The target is a WXG100 family type VII secretion target from Xylanimonas.

Target sequence: MSGKLGMNVGDVRKLGKSLKADADELDRVVRDITRTLNKTYWEGKDAQRFRNEWQGAHTKALKQVASALDTAGETARTNAEQQDQASN

Starting nanobody, numbered sequentially along the chain: EVQLAESGGGLVEPGGSLRLSCAASGRTAGIRYMGWGRQAPGKQRELVATINDKGSTDYVDSVKGRFTISRDNAKNTVYLQMNSLKPEDTAVYYCNAIYSTGGGEVSESWGQGTQVTVSS

A model of the two together, with the target as the first chain:
């Protein structure tokens, strides 16, 4: 059976696709929160600090996580492809 | 590592336009995000526009509607079209990339910067 000894090739392909989709979901989350923040009536020094931190540090951190998930998904895809070729 | 080279900065009057370019070289496969940051005198560098590998863009509010980021993945190049420039846009503009270095690590590269000066 393909992938029996070290992996289920189909399931690892599914894992790869799921991780890449999660990276895209993080991009959607960033857009949704930014849109919500822009529509929220909230003024003053604390509001301005929150908006600045969101648009800067927090958005950057989420983009770094999305990049890691995309890379992990590509690694899973590549490993499944190599195992499939070795089993055939 | 990714190396970034910016060009296109200069001196422009208020209301004018500039187009910045940034070419990525080195290990450029799979760069998920490219973008532009800027640093005005006495201020911290801020990321003002980003674009992912599928063309989705994000902007800070202060440049939204005036700046447009675009990306040519075949050339590993990102552009920033800056319209309706204001004196407040005066800064050194830096190209930015967020990418994986393999093994799950994520790195960030910045270019050397290009000066944009908006003055009457």
């Amino acid at each position: 059976m393909s992938g029996k000894l070290g992996m289920n090739v189909g399931d690892v392909r599914k894992l790869g696709k799921s991780l890449k989709a999660d990276a895209d979901e993080l991009d959607r989350v960033v857009r949704d929160i930014t849109r919500t923040l822009n529509k929220t009536y909230w003024e003053g020094k604390d509001a301005q600090r929150f908006r600045n931190e969101w648009q800067g540090a927090h958005t950057k951190a989420l983009k770094q996580v999305a990049s890691a998930l995309d890379t992990a998904g590509e690694t899973a895809r590549t490993n499944a492809e190599q195992q499939d070729q070795a089993s055939n | 590592e990714v190396q970034l080279a910016e060009s296109g900065g200069g001196l422009v009057e208020p209301g004018g336009s500039l187009r910045l370019s940034c070419a990525a070289s080195g290990r450029t496969a799979g760069i998920r995000y490219m973008g532009w940051g800027r640093q005005a005198p006495g201020k911290q560098r801020e990321l003002v526009a980003t674009i992912n590998d599928k063309g989705s863009t994000d902007y800070v509010d202060s440049v939204k509607g005036r700046f447009t980021i675009s990306r040519d993945n075949a050339k590993n190049t990102v552009y920033l079209q800056m319209n309706s420039l204001k004196p407040e846009d005066t800064a050194v503009y830096y190209c930015n990339a967020i990418y994986s270095t393999g093994g799950g690590e994520v790195s960030e590269s910045w270019g050397q910067g290009t000066q944009v000066t908006v003055s009457s």

All structures and changes in binding described here were predicted by computation, and none was checked by experiment.

## Round 1: Y33W/Y99F

The binder's Y33, in CDR1, hydrogen-bonded to target D27 and packed against D27, K63 and A66, while Y99 in CDR3 had no steady contact. Replacing both was predicted to be damaging. The model could not place the variant with confidence. Y33 was the likelier culprit, since it had contacts to lose, but this pair alone could not establish that.

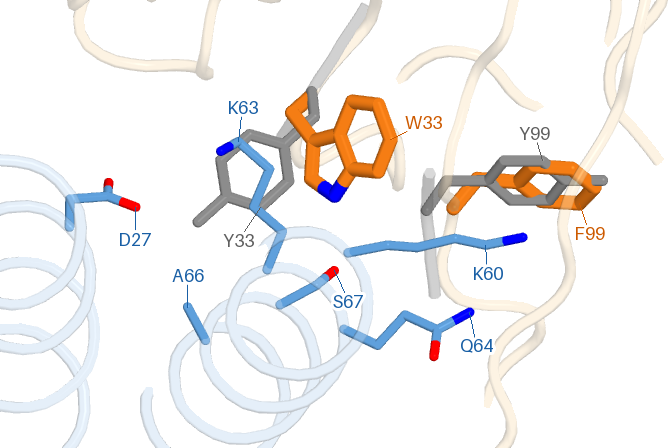
Y33W/Y99F laid onto the earlier pose near D27, K63 and A66, with old side chains gray, new ones orange and target residues blue. Only one of the repeated predictions is pictured each time, with dashes for its possible hydrogen bonds; the text goes by what most predictions agree on, which may be fewer bonds.

## Round 2: Y33W

The same tryptophan was tried alone, in place of the tyrosine that spanned target D27, K63 and A66. By the model, this variant was less likely to bind than the incumbent. Again no reliable pose emerged, so Y33W was enough to do harm. The indole is bulkier and carries its hydrogen-bond donor in a different place, which probably suited D27 poorly.

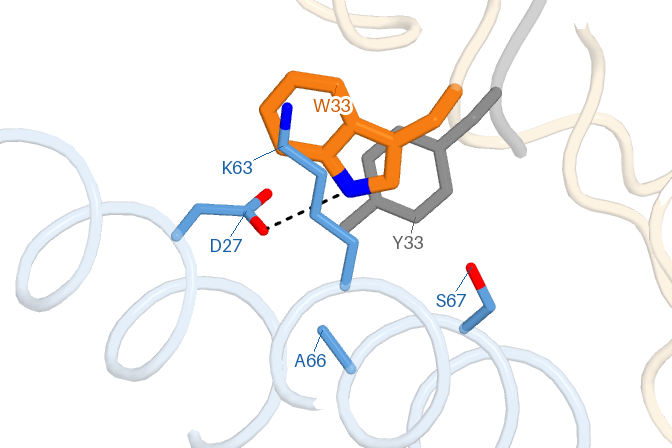
Y33W with target D27, K63, A66 and S67.

## Round 3: Y33F

Phenylalanine kept the ring that lay against target K63 and A66 but removed the hydroxyl available to D27. This replacement was predicted to be damaging, and the binder's position became uncertain. With so little else changed, the result suggested that the hydrogen bond mattered and that an aromatic ring alone was insufficient.

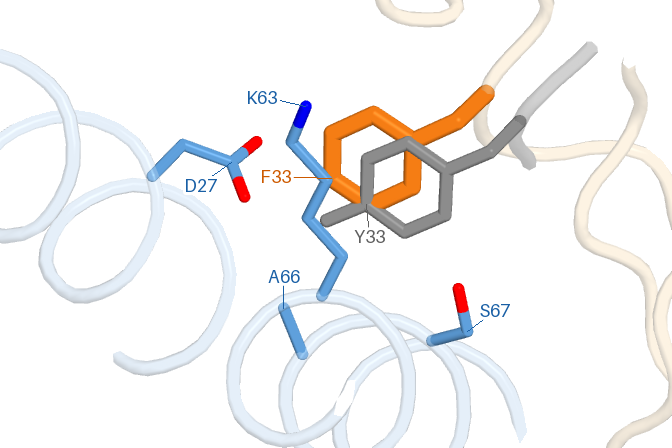
Y33F beside target D27, K63, A66 and S67.

## Round 4: K54Y

The binder's K54, in CDR2, formed a salt bridge with target D24. Tyrosine there left the nanobody less likely to bind, by the model, and without a convincing pose. A neutral ring cannot reproduce the charge pairing. Losing the lysine may also have left the neighboring binder D53 less well compensated as it faced the like charge of target D70.

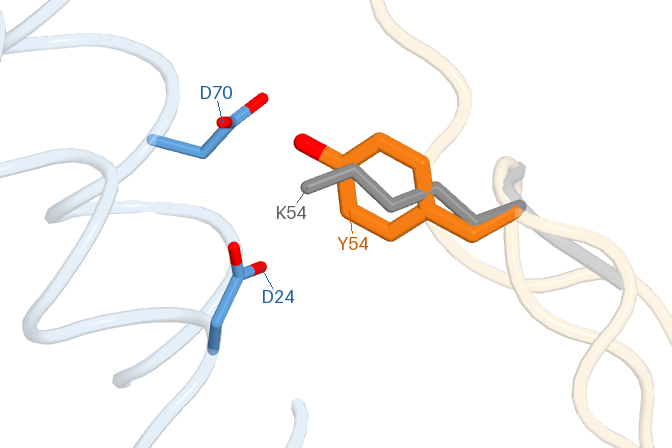
K54Y with target D24 and D70.

## Round 5: G104S

G104, in the binder's CDR3, made no persistent contact with the target. Serine was predicted to be tolerated, with essentially no change, and the incumbent was retained. The new side chain only grazed target A68, and elsewhere binder T50 gained a hydrogen bond to K63. This position apparently had room for a small polar group but gained little from it.

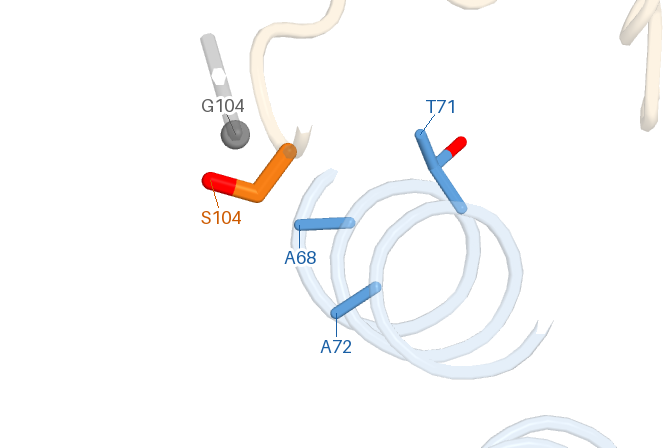
G104S near target A68, T71 and A72.

## Round 6: I98F

The binder's I98, in CDR3, packed against target Q64. The model judged phenylalanine here to be damaging and found no dependable binding arrangement. Both residues are hydrophobic, so shape was the likely problem: a long, rigid ring may not fit where the compact isoleucine met the helix.

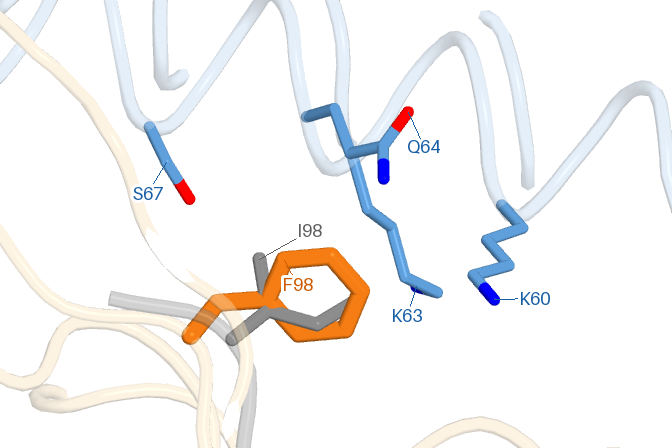
I98F with target K60, K63, Q64 and S67.

## Round 7: Y33V/E108D

This round changed the tyrosine that bonded to target D27, together with E108 in CDR3, which lay against target K60 and formed a salt bridge with it. The pair was predicted to be damaging, and its pose was unresolved. Valine lacks tyrosine's reach and hydroxyl, while aspartate keeps the charge on a shorter arm. Either could have contributed.

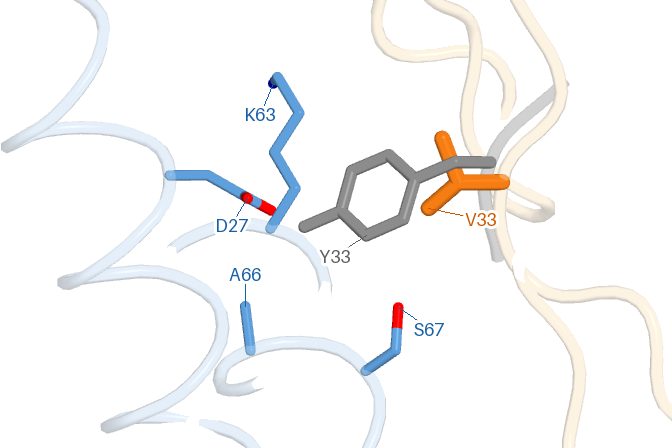
Y33V shown with target D27, K63, A66 and S67.

## Round 8: Y33Q/T50E

Binder Y33 and T50, the latter in CDR2, both packed against target K63, with Y33 also bonding to D27. With glutamine and glutamate in their places, binding was less likely by the model. In principle glutamine could donate to D27 and glutamate could pair with K63, but no trustworthy pose supported either idea. Loss of the tyrosine ring was one plausible cause, though T50E was never tested separately.

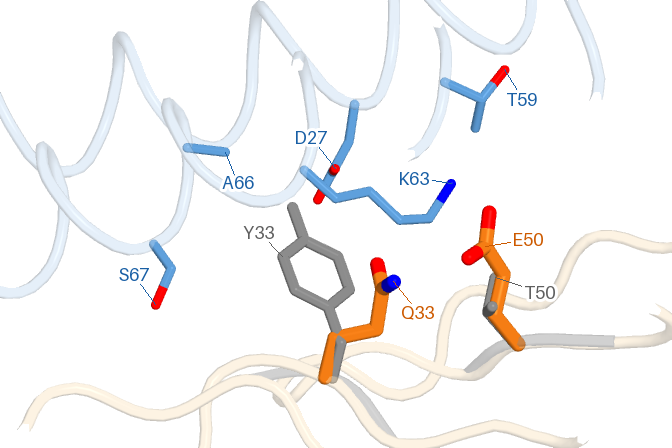
Y33Q/T50E overlaid on the earlier pose, with target D27, T59, K63 and A66.

## Round 9: S56M/G104N

The binder's S56, in CDR2, hydrogen-bonded to target R31, whereas G104 had no regular partner. This pair was predicted to be advantageous and became the incumbent.

M56 gave up the hydrogen bond and packed along target D27, R28 and R31, while N104 made no steady contact. Binder T50 gained a hydrogen bond to K63, Y33 lost its packing on A66, and D58 lost its salt bridge to K63. A flexible methionine can cover the aliphatic parts of charged side chains, which may explain the gain, although it was not isolated from G104N.

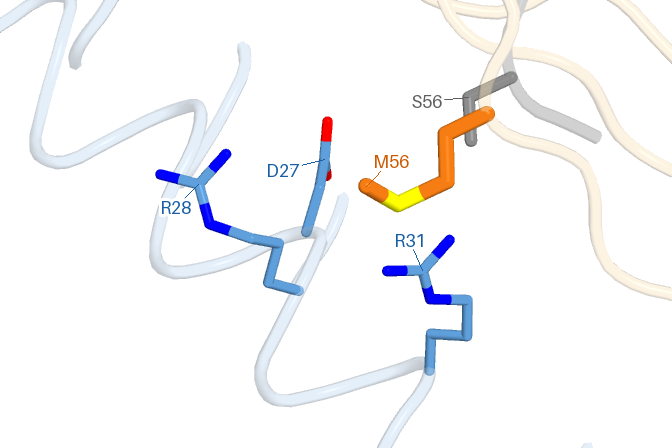
S56M against target D27, R28 and R31.

## Round 10: V106P

In the incumbent, V106 of CDR3 packed against target Q64, S67 and A68. Proline made the nanobody more likely to bind, by the model, and was carried forward.

P106 itself had no lasting target contact. Elsewhere, binder R32 and Y33 picked up packing on A66, and the T57 backbone hydrogen-bonded to R31. Contacts from binder M56 to R28 and D61 to N38 disappeared, as did the hydrogen bond from S100 to T71. These exchanges did not clearly explain the gain. Proline may have restrained the loop and let the binder seat differently.

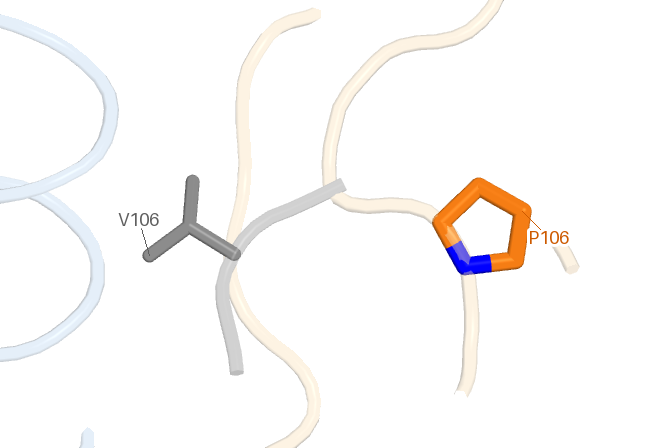
V106P with the old binder laid onto the new pose, and no target residue near enough to draw.

## Round 11: D58F/I98G

By now the binder's D58, in CDR2, only brushed target T34, while I98 packed against K63 and Q64. Replacing both was predicted to be severely damaging, and the model could not settle on a pose. Glycine removed the whole packing side chain at 98, a plausible cause, but the bulky ring at 58 may have shared the blame.

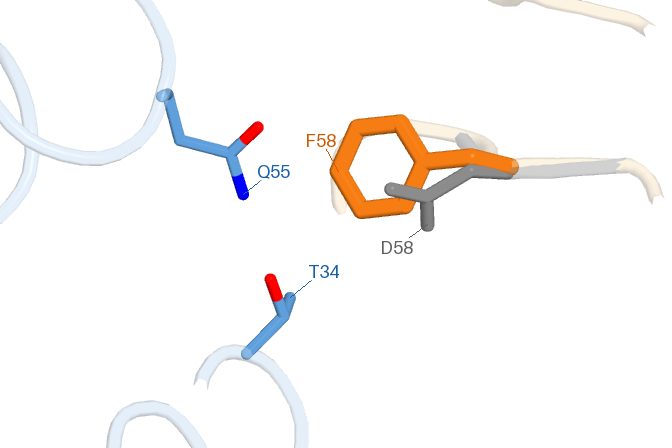
D58F superposed on the earlier pose beside target T34 and Q55.

## Round 12: D58E/E105G

Binder D58 had only its glancing contact with target T34, and E105 in CDR3 had no consistent partner. The model found this combination advantageous, and it became the incumbent.

E58 just reached target R31, and G105 made no steady contact, so the contacts offered little explanation. The longer acid may have felt the arginine's charge, or glycine may have eased the turn before P106. The two effects could not be separated.

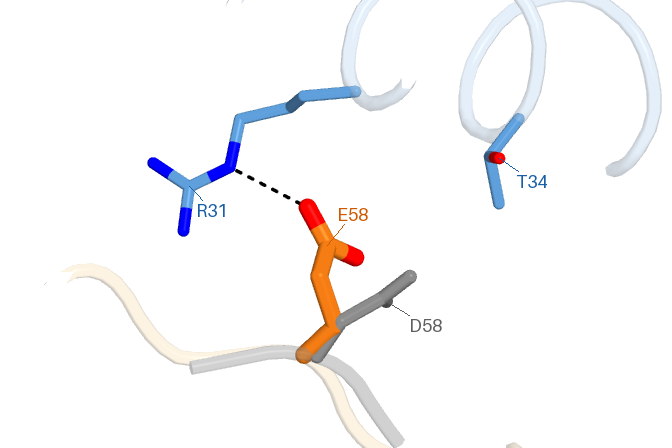
D58E with target R31 and T34.

## Round 13: Y33F/Y99M

Binder Y33 still bonded to target D27 and packed against D27, K63 and A66, while Y99 scarcely touched S67. The double replacement was much less likely to bind, by the model, and yielded no credible pose. This agreed with the earlier result for Y33F alone, suggesting that the hydroxyl was still needed. The contribution of Y99M remained unknown.

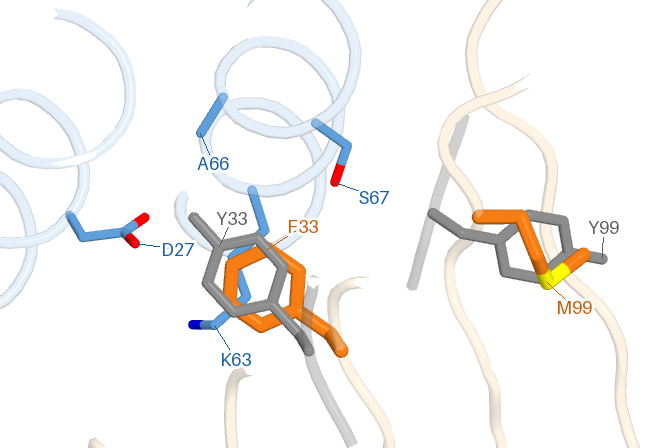
Y33F/Y99M with target D27, K63, A66 and S67.

## Round 14: S100L/S107V

Two CDR3 serines were replaced: S100, which packed against target S67 and A68, and S107, which now hydrogen-bonded to Q64. The predicted effect was strongly damaging.

L100 packed against S67 and T71, but V107 had no steady contact. Binder M56 and P106 gained packing on R28 and Q64, respectively. However, R32 lost its contact with S67, Y33 its contact with A66, and T50 its hydrogen bond to K63. The added hydrophobic bulk may have shifted the binder while sacrificing useful polar contacts.

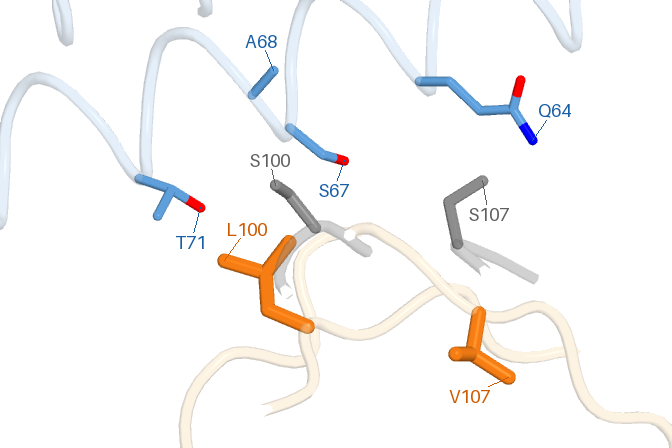
S100L/S107V alongside target Q64, S67, A68 and T71.

## Round 15: Y33H/S107L

Both of these binder residues made hydrogen bonds, Y33 to target D27 and S107 to Q64, and Y33 also packed on D27, K63 and A66. By the model, the variant was far less likely to bind.

H33 preserved the bond to D27 and the packing on D27 and K63, but missed A66. L107 only skimmed Q64. Binder M56 gained packing on R28, and K54 lost its packing on D24. Losing the serine's hydrogen bond was common to this round and the previous one, making it a reasonable suspect, though the smaller ring at 33 may also have mattered.

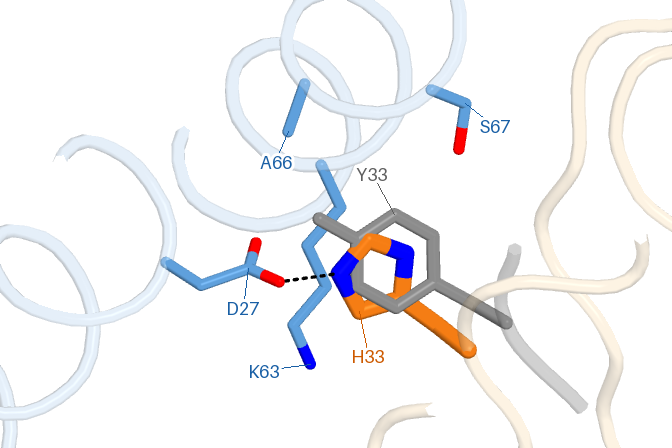
Y33H near target D27, K63, A66 and S67.

## Round 16: R32L/K54L

The binder's R32, in CDR1, formed salt bridges with target D24, D27 and D70, hydrogen-bonded to the A23 backbone, and packed against A23, A66 and S67. K54 lay against D24 and paired with its charge. Leucine at both positions was predicted to be highly damaging, with no pose the model could trust. The likely reason was that an acidic patch had lost its positive partners.

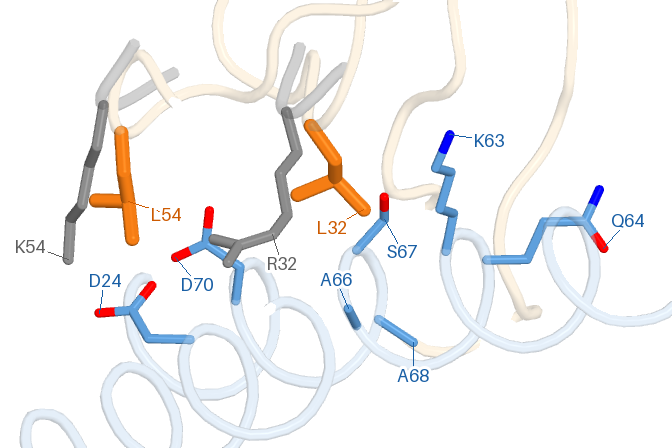
R32L/K54L laid onto the earlier pose, with target D24, A66, S67 and D70.

## Round 17: R32G/T57V

Here K54 stayed, while binder R32, with its salt bridges to target D24, D27 and D70, was replaced along with T57, a CDR2 residue then lacking stable contact. Binding became far less likely by the model, and the placement was uncertain. Glycine offers neither charge nor side-chain packing, so loss of the arginine was the probable cause, although T57V was not tested alone.

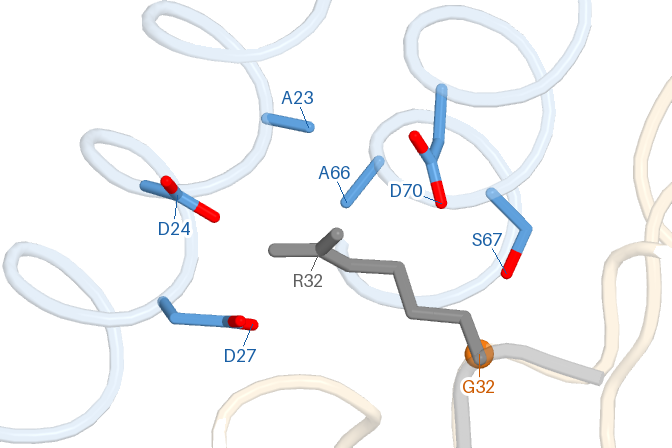
R32G overlaid on the earlier pose among target A23, D24, D27 and D70.

## What the predictions favor

The best design came from round 12 and carried S56M/D58E/G104N/E105G/V106P. It was predicted to be far more likely to bind than the starting nanobody, with moderate confidence in its interface.

Final sequence: EVQLAESGGGLVEPGGSLRLSCAASGRTAGIRYMGWGRQAPGKQRELVATINDKGMTEYVDSVKGRFTISRDNAKNTVYLQMNSLKPEDTAVYYCNAIYSTGGNGPSESWGQGTQVTVSS

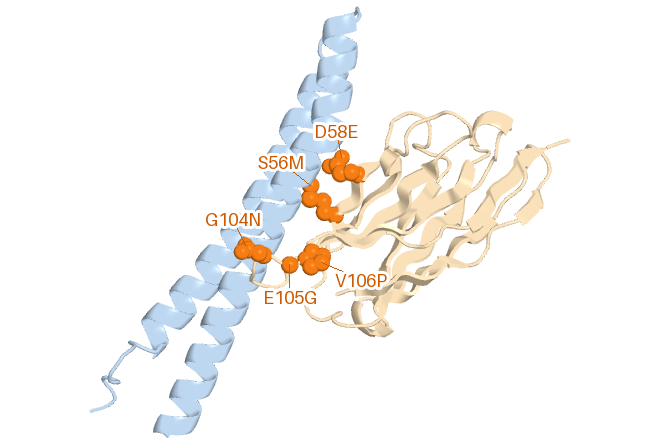
The final complex, with the target pale blue, the binder pale orange and side chains that differ from the start as orange spheres.

The predictions favor a binder that meets the target's acidic D24, D27 and D70 with positive charge, from R32 and K54, and supplies hydrogen bonds to D27, from Y33 and N52. Tyrosine appears best at 33, combining a hydroxyl with a ring that packs on K63 and A66. At 56, a flexible hydrophobic side chain appears to suit the stems of target D27 and R31.

Along target K60 to A68, the favored design uses E108 to pair with K60, T50 and S107 to hydrogen-bond with K63 and Q64, a compact hydrophobe at 98, and a small residue at 100. Proline at 106 is predicted to help without steadily touching the target, which makes the loop around it a reasonable place to explore.

The predictions argue against neutralizing R32 or K54, replacing Y33, putting a ring or glycine at 98, or exchanging the serines at 100 and 107 for larger hydrophobes. These warnings are firmest for positions 33, 54 and 98, where single replacements were enough to make binding less likely in the model.